The target is an HTH deoR-type domain-containing protein from Streptomyces.

Target sequence: MTAVAALVARQRQQADRQAALLAAIQAGPHGRWKSGRAVRVLRDAGHHPVSPGTASRDLQALVVAGHLIRHGTPGCTWYEPKAVTQ

Starting nanobody sequence, numbered sequentially along the chain: QVQLVESGGGLVQAGGSLRLSCAASESSSRLYFMGWFRQAPGPEREFVATINWETGTPYYRNSVKGRFTISRDNAKNTVYLQMNNMKPEDTAVYYCAAIERPPGSTPLLTTYWGQGTQVTVSS

Predicted structure:
């Protein structure tokens, strides 16, 4: 596997993981989303390995993409879905 | 706007099999994922399986891996979930989900949900 092919594969895996996380958040239940809950959901969805740091970055990427709202202060951060017109 | 039409639910004995289907109403090059979530009695709708529309790469909930198989037919805009060796804990309403990139350059994804189909596994 070439270095370019490996990079492309990792980027696709990252994108797939973040889409899966978004769908899980939108599926519910309501409540606060934090890195620990995201780790559990992603591991249960077959995305391995997933660390709390990876899950936190995924949640932040979804905020940047416009899907989530970030709340709180450092050490007390949580996320929720942005209201979406269908 | 994508509409999802689910079929294939019902009652099955433990150890039995069912096949779910979900057809998207529009052919779209913007389909990114299709798949299934389920909701048993309780608050959480849990991931079951998804398939990347372009690559065919499947992802499975750990508890269904080896028993369930997700597949796609791109020509029919349809995803299938073959559920084998079913267990009472598989009893749930199964919801089809589709993730689509909207037209344009936005990073936003759009998720569509079906109405759900009941799957009941009797012991």
């Amino acid at each position: 596997m070439t270095a370019v092919a490996a990079l492309v594969a990792r980027q696709r895996q990252q994108a797939d993981r973040q889409a899966a996380l978004l769908a899980a958040i939108q599926a519910g239940p309501h409540g606060r989303w934090k890195s620990g809950r995201a780790v559990r959901v992603l591991r249960d969805a077959g995305h391995h390995p997933v660390s709390p740091g990876t899950a936190s970055r995924d949640l932040q990427a979804l905020v940047v993409a416009g899907h989530l709202i970030r709340h709180g202060t450092p050490g007390c951060t949580w996320y929720e879905p942005k209201a979406v017109t269908q | 706007q994508v509409q999802l039409v689910e079929s294939g639910g019902g009652l099955v004995q433990a150890g039995g099999s069912l096949r779910l289907s979900c057809a998207a109403s529009e052919s779209s090059s913007r389909l990114y994922f299709m798949g299934w979530f389920r909701q048993a009695p309780g608050p959480e709708r849990e991931f079951v399986a998804t398939i990347n529309w372009e690559t065919g790469t499947p992802y499975y909930r750990n508890s269904v891996k080896g028993r369930f198989t997700i597949s796609r037919d791109n020509a029919k805009n349809t995803v299938y979930l073959q559920m084998n060796n079913m267990k009472p804990e598989d009893t749930a309403v199964y919801y089809c989900a589709a993730i689509e990139r909207p037209p344009g350059s936005t990073p936003l994804l759009t998720t569509y949900w079906g109405q759900g189909t009941q799957v009941t596994v009797s012991s």

All structures and outcomes are computed, with each effect derived by comparing predicted interfaces rather than by measurement.

## Mutant 1: Y59A/L108N/L109F

Benchmarked against the parent sequence (the best design so far, here the starting one), Y59A/L108N/L109F ranks lower for predicted binding. In the parent, CDR2 Tyr59 hydrogen-bonds to target Asp16 and lies against target His47. In CDR3, Leu108 meets target Gly66 and His67, and Leu109 meets target Ala19, Leu22 and His67. The mutant cannot be placed reliably, so the cost could come from losing the tyrosine or either leucine. Its mutations are discarded.

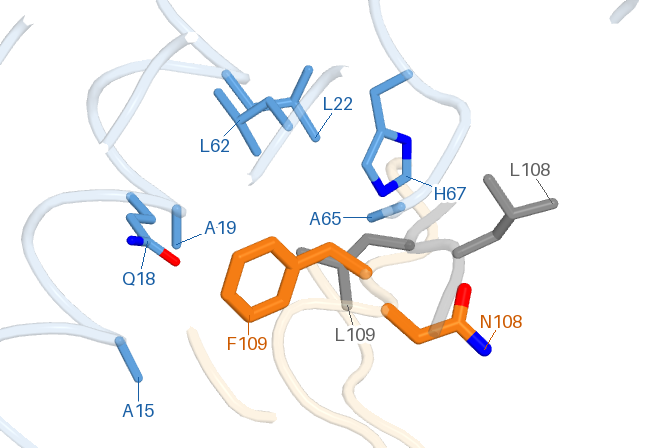
L109F and L108N, with old side chains in gray, new ones in orange, and target residues including Ala19, Leu22 and His67 in blue. Throughout, dashed lines are the polar contacts of just the one model drawn; the description keeps to bonds found in a majority of the models.

## Mutant 2: T110G/T111V

T110G/T111V is a predicted gain for binding. In CDR3, Thr111 hydrogen-bonds to target Gln26, whereas the similarly shaped but nonpolar Val111 rests against target Leu22, Ala23 and Gln26. Gly110 grazes target Leu22, where Thr110 has no stable contact. Binder Phe33 also reaches target Ala20, while binder Tyr32 loses its hydrogen bond to target Ala15 and binder Asn62 loses those to target Arg43 and Asp44. A better hydrophobic fit may outweigh these losses, though neither mutation is isolated. This mutant becomes the parent sequence.

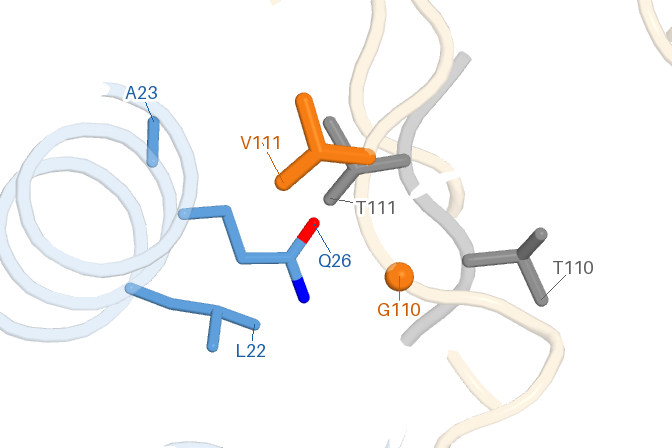
T111V and T110G beside target Leu22, Ala23 and Gln26.

## Mutant 3: Y59K/I99T/T106D

Y59K/I99T/T106D seems to sharply diminish predicted affinity, and the model finds no dependable binding position. Lysine could in principle pair with target Asp16, but lacks the ring that Tyr59 lays against target His47. In CDR3, I99T puts a smaller, polar residue where Ile99 touches target Ala19, and T106D adds charge at a position without lasting contact. Any of these may contribute, and the parent stands.

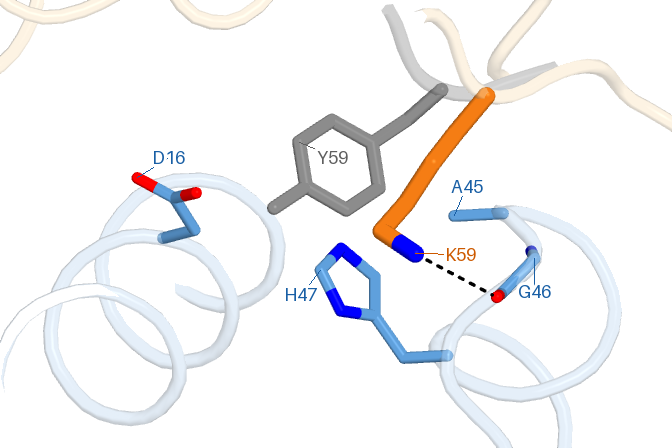
Y59K near target Asp16 and His47.

## Mutant 4: F33L/S105M

Compared with the parent sequence, F33L/S105M ranks about equally for predicted binding. CDR1 Phe33 covers target Asp16, Ala19 and Ala20, while the smaller Leu33 keeps only Ala19. New contacts from binder Asn52 to target Asp16 and binder Thr55 to target Arg12 may compensate. CDR3 position 105 does not engage the target as either residue. Neither mutation is kept.

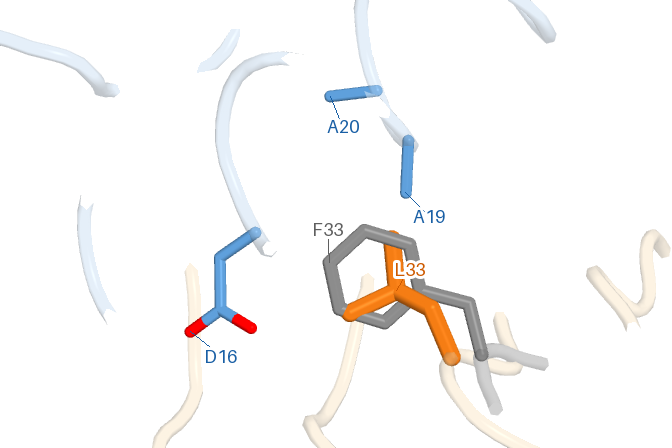
F33L with target Asp16, Ala19 and Ala20.

## Mutant 5: Y32E/S105T/T106I

Y32E/S105T/T106I is a large predicted loss for binding. CDR1 Tyr32 lies across target Ala15, Asp16 and Ala19, hydrogen-bonding to the side chain and backbone of Asp16. The mutant has no trustworthy pose. Since binder Ser105 and Thr106 form no regular contacts, the likeliest cause is replacing the ring with a negative charge beside an aspartate. The parent is retained.

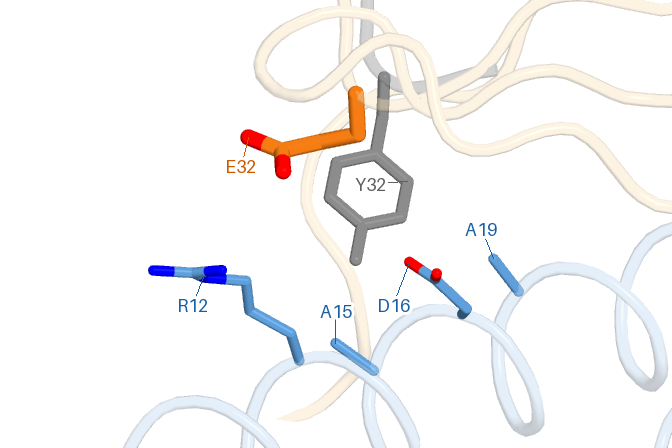
Y32E near target Ala15, Asp16 and Ala19.

## Mutant 6: P102V/P107H/G110A

P102V/P107H/G110A seems to leave predicted affinity intact. Among these CDR3 positions, His107 reaches target Ala65, which Pro107 does not consistently do in this parent. Ala110 loses the glancing contact with target Leu22, and position 102 stays uninvolved. Binder Thr106 also meets target Ala15, but these exchanges bring no net benefit and the parent is unchanged.

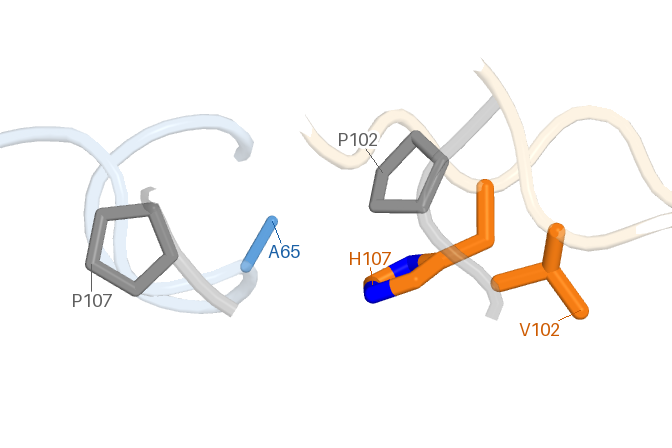
P107H and P102V with target Ala65, the old binder overlaid on the new pose.

## Mutant 7: Y59W/P107L

Set against the parent sequence, Y59W/P107L ranks lower for predicted binding. Trp59 keeps contact with target Asp16 and His47 and adds Gly46, but loses the hydrogen bond to Asp16. Binder Leu107 meets target Ala65, and binder Thr55 meets target Arg12. Added contact thus appears a poor substitute for the tyrosine hydroxyl, although P107L could share the blame. Both mutations are dropped.

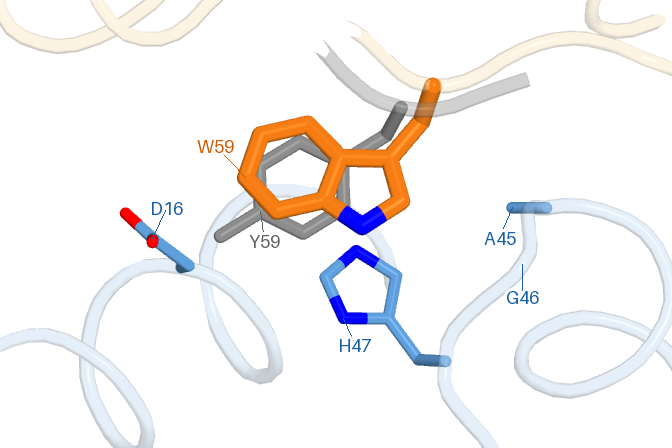
Y59W against target Asp16, Gly46 and His47.

## Mutant 8: Y59E/Y112N

Y59E/Y112N is a heavy loss for modelled binding, with no reliable placement on the target. Glu59 would exchange a hydrogen-bond donor to target Asp16 for a like charge. Binder Tyr112, at the end of CDR3, only brushes target Gln86, so position 59 is the more probable cause. The parent stays.

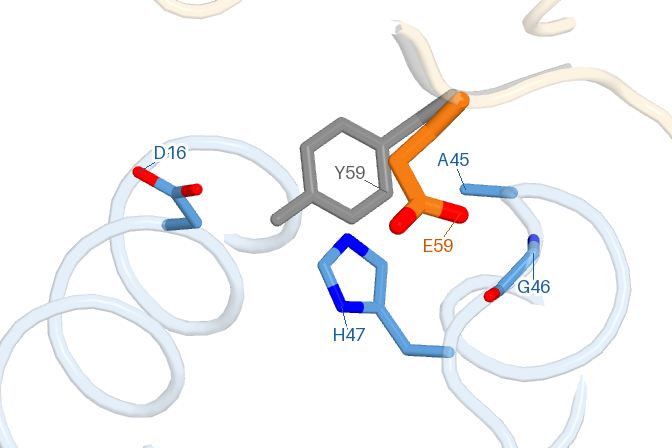
Y59E near target Asp16 and His47, with the mutant overlaid on the earlier design's pose.

## Mutant 9: N52W/V111L

N52W/V111L seems to greatly reduce computed affinity. CDR2 Asn52 hydrogen-bonds to target Asp16, and binder Val111 fits against target Leu22, Ala23 and Gln26. Both replacements are larger, so crowding or loss of the hydrogen bond is plausible, but the pose is too uncertain to tell. Neither is adopted.

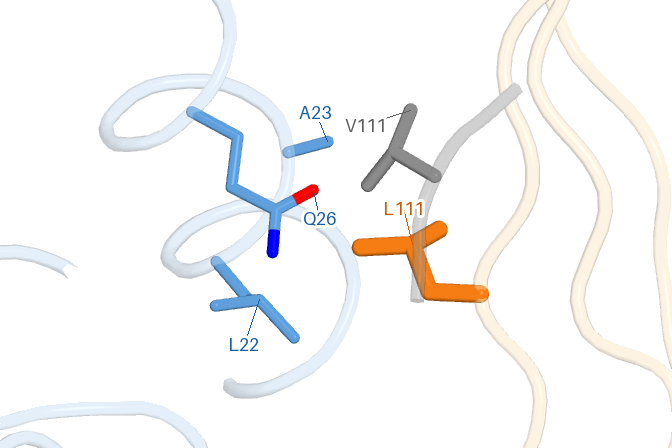
V111L near target Leu22, Ala23 and Gln26.

## Mutant 10: S105I/P107T/Y112H

Relative to the parent sequence, S105I/P107T/Y112H ranks about level for predicted binding. Thr107 picks up target Ala65, His112 gives up the faint contact with target Gln86, and Ile105, like serine, has no lasting partner. These CDR3 positions appear peripheral, and the parent is kept.

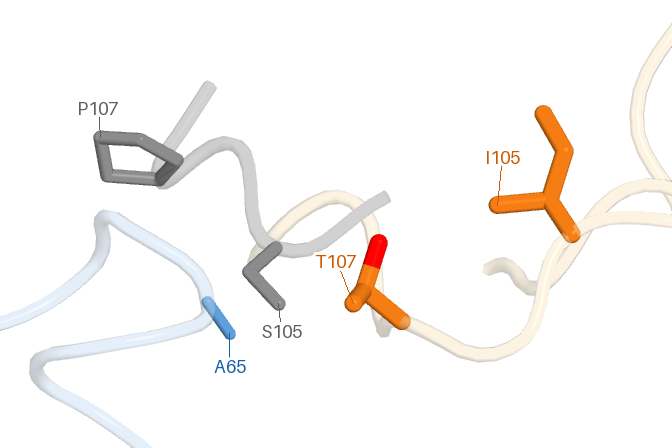
P107T and S105I with target Ala65, the old binder overlaid on the new pose.

## Mutant 11: P107R/G110A/V111P

P107R/G110A/V111P is predicted to be binding-neutral. Pro111 preserves the valine's contacts with target Leu22, Ala23 and Gln26, suggesting that another compact nonpolar residue can serve here. Arg107 touches target Ala65 and hydrogen-bonds to its backbone, Ala110 skims target Gln26 and His67 instead of Leu22, and binder Thr55 meets target Arg12. The additions yield no overall advantage, so the parent remains.

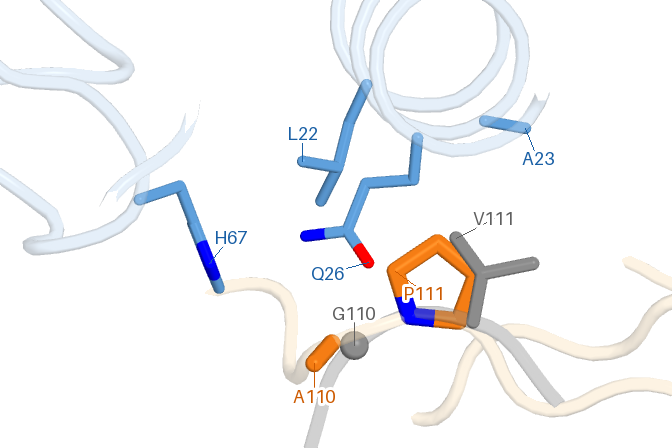
V111P and G110A with target Leu22, Ala23, Gln26 and His67.

## Mutant 12: T55N/S105Y

T55N/S105Y seems to diminish predicted affinity. At CDR2 position 55, threonine and asparagine both only graze target Arg12, and neither residue at binder position 105 engages the target. The contacts do not explain the decline, and the mutant is set aside.

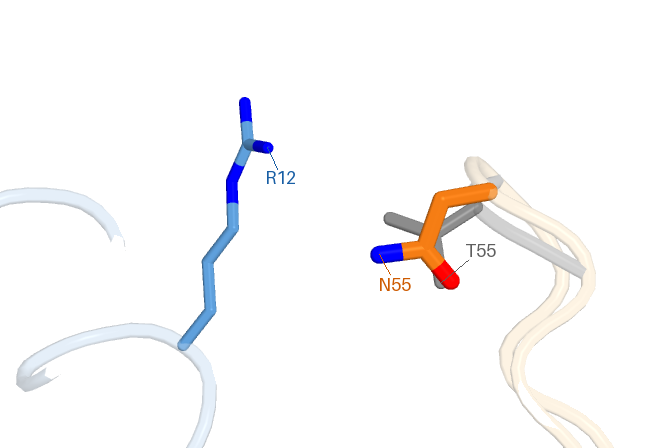
T55N near target Arg12.

## Mutant 13: F33P/N52K/Y112W

Benchmarked against the parent sequence, F33P/N52K/Y112W ranks lower for modelled binding. Pro33 loses the phenylalanine's contacts with target Asp16, Ala19 and Ala20. Lys52 brushes target His47 instead of hydrogen-bonding to Asp16, and Trp112 has no stable contact.

The binder shifts, and its Tyr32 loses contact with target Ala15 and its hydrogen bonds to target Asp16. Binder Tyr59 gains target Ala45 and Gly46, and binder Val111 gains target Ala19, but these apparently fail to offset the disruption around Asp16. The parent stands.

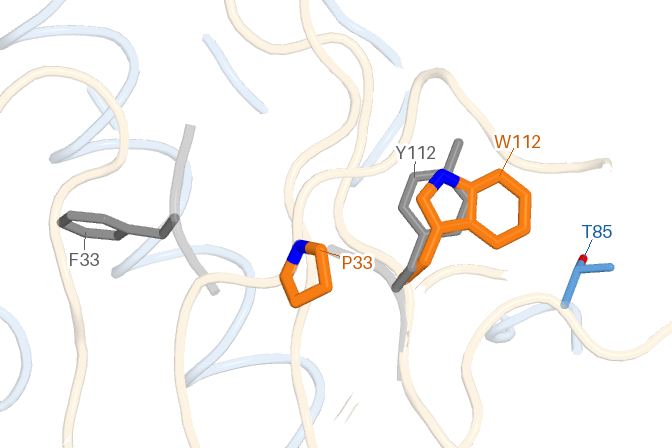
F33P and Y112W with target Thr85, the old binder overlaid on the new pose.

## Mutant 14: Y32G/S105P

Y32G/S105P is a predicted loss for binding. Gly32 retains none of the tyrosine's interactions with target Ala15, Asp16 and Ala19. Binder Phe33 also loses target Ala20, while binder Thr55 gains target Arg12. Position 105 remains out of contact, which points to the missing tyrosine, although proline could also alter the CDR3 loop. Neither mutation is kept.

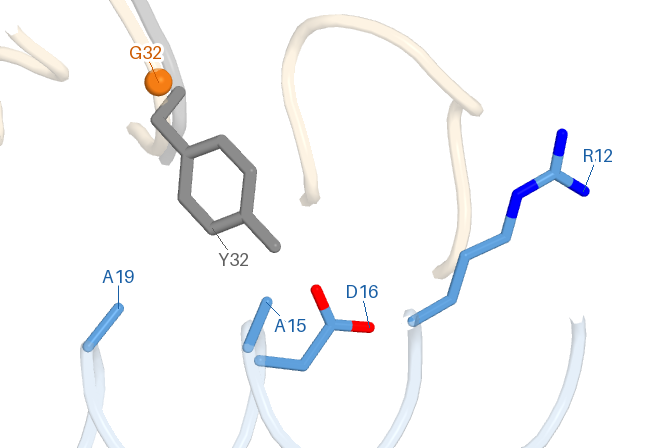
Y32G with target Ala15, Asp16 and Ala19.

## Mutant 15: S105L/P107I

S105L/P107I seems to leave computed affinity about where it is. Ile107 reaches target Ala65 and binder Leu108 meets target Leu22, while Leu105 finds no steady partner. Contact with Ala65 again brings no evident benefit, and the parent is retained.

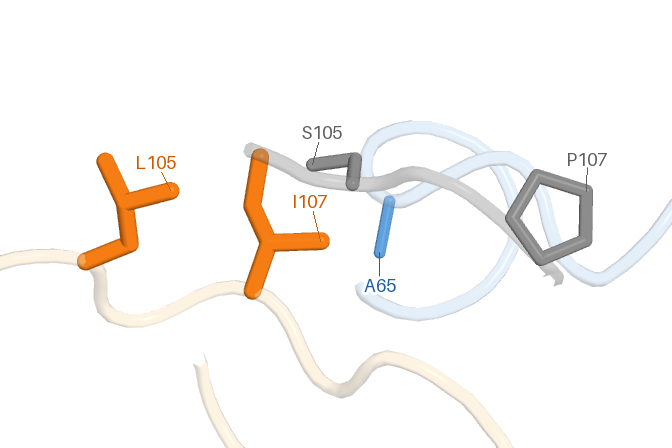
P107I and S105L with target Ala65, the old binder overlaid on the new pose.

## Mutant 16: T55S/I99M/P102R

Compared with the parent sequence, T55S/I99M/P102R ranks higher for predicted binding. The longer, flexible Met99 keeps the isoleucine's contact with target Ala19 and extends to target Leu22. Ser55 gives up the slight contact with target Arg12, and position 102 stays uninvolved. Binder Phe33 trades target Ala20 for Ala23, binder Phe37 loses target Ala24, and binder Val111 loses target Leu22. The methionine's reach is a plausible explanation, but it is not tested alone. This mutant becomes the parent sequence.

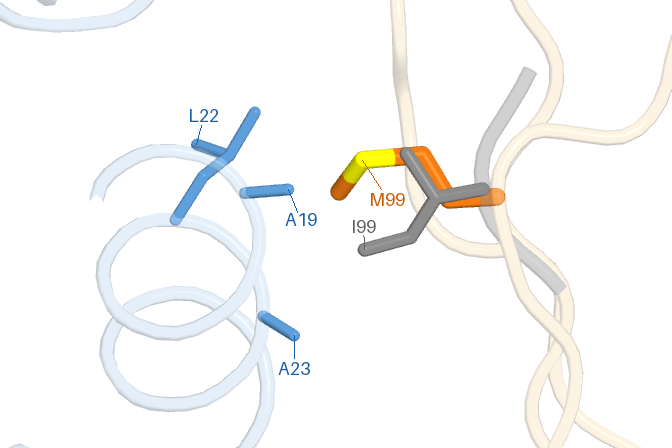
I99M beside target Ala19, Leu22 and Ala23.

## Mutant 17: Y32L/V111Y

Y32L/V111Y is a large predicted loss for binding, and the binder's pose shifts. Leu32 preserves neither the tyrosine's contacts with target Ala15 and Ala19 nor its hydrogen bonds to target Asp16. Tyr111 lies against target Ala23 and Gln26, but lacks the backbone hydrogen bond to Gln26 that Val111 makes in this parent. Lost anchoring and added bulk may both contribute, and the parent is kept.

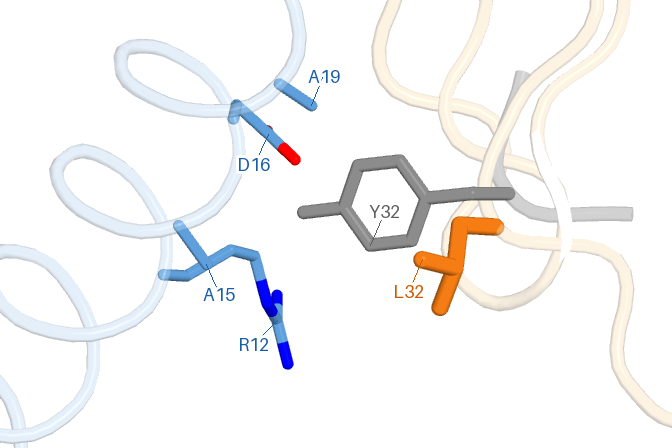
Y32L with target Ala15, Asp16 and Ala19.

## Final design and target preferences

The best design is mutant 16, which carries T55S/I99M/P102R/T110G/T111V. Its predicted binding is far better than that of the starting nanobody, and its modelled interface is moderately confident.

Final sequence: QVQLVESGGGLVQAGGSLRLSCAASESSSRLYFMGWFRQAPGPEREFVATINWESGTPYYRNSVKGRFTISRDNAKNTVYLQMNNMKPEDTAVYYCAAMERRPGSTPLLGVYWGQGTQVTVSS

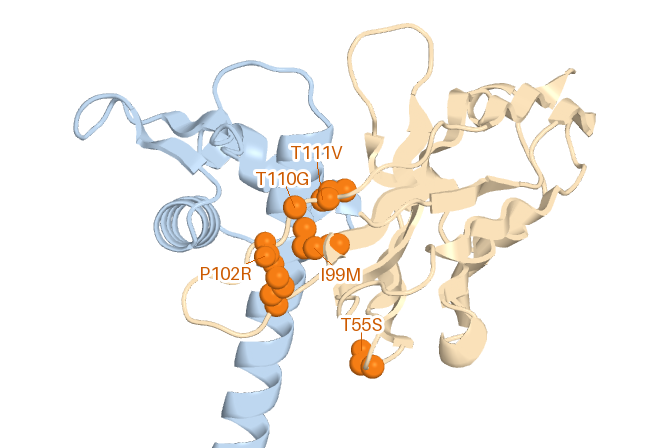
The whole final complex, with the target in pale blue, the binder in pale orange and side chains that differ from the start as orange spheres.

The predictions favor neutral hydrogen-bond donors around target Asp16, supplied by binder Tyr32, Asn52 and Tyr59. The tyrosine rings also cover target Ala15, Ala19 and His47. Every mutant that replaces one of these binder residues ranks lower, though always with other mutations present.

Along target Ala19, Leu22 and Ala23, the predictions favor nonpolar binder side chains: phenylalanine or leucine at 33, a long, flexible methionine at 99, and a compact valine or proline at 111. Binder framework residues, never varied, complete the interface. Phe37, Arg45 and Trp113 gather around target Ala27, Glu44 meets target Pro29, and Phe47 meets target Ala45.

Binder positions 102, 105, 107 and 112 appear comparatively tolerant, and extra contact with target Ala65 shows no predicted reward. The changes to avoid, on these predictions, are acidic residues facing target Asp16, loss of either tyrosine at binder positions 32 and 59, and probably larger side chains at binder positions 52 and 111.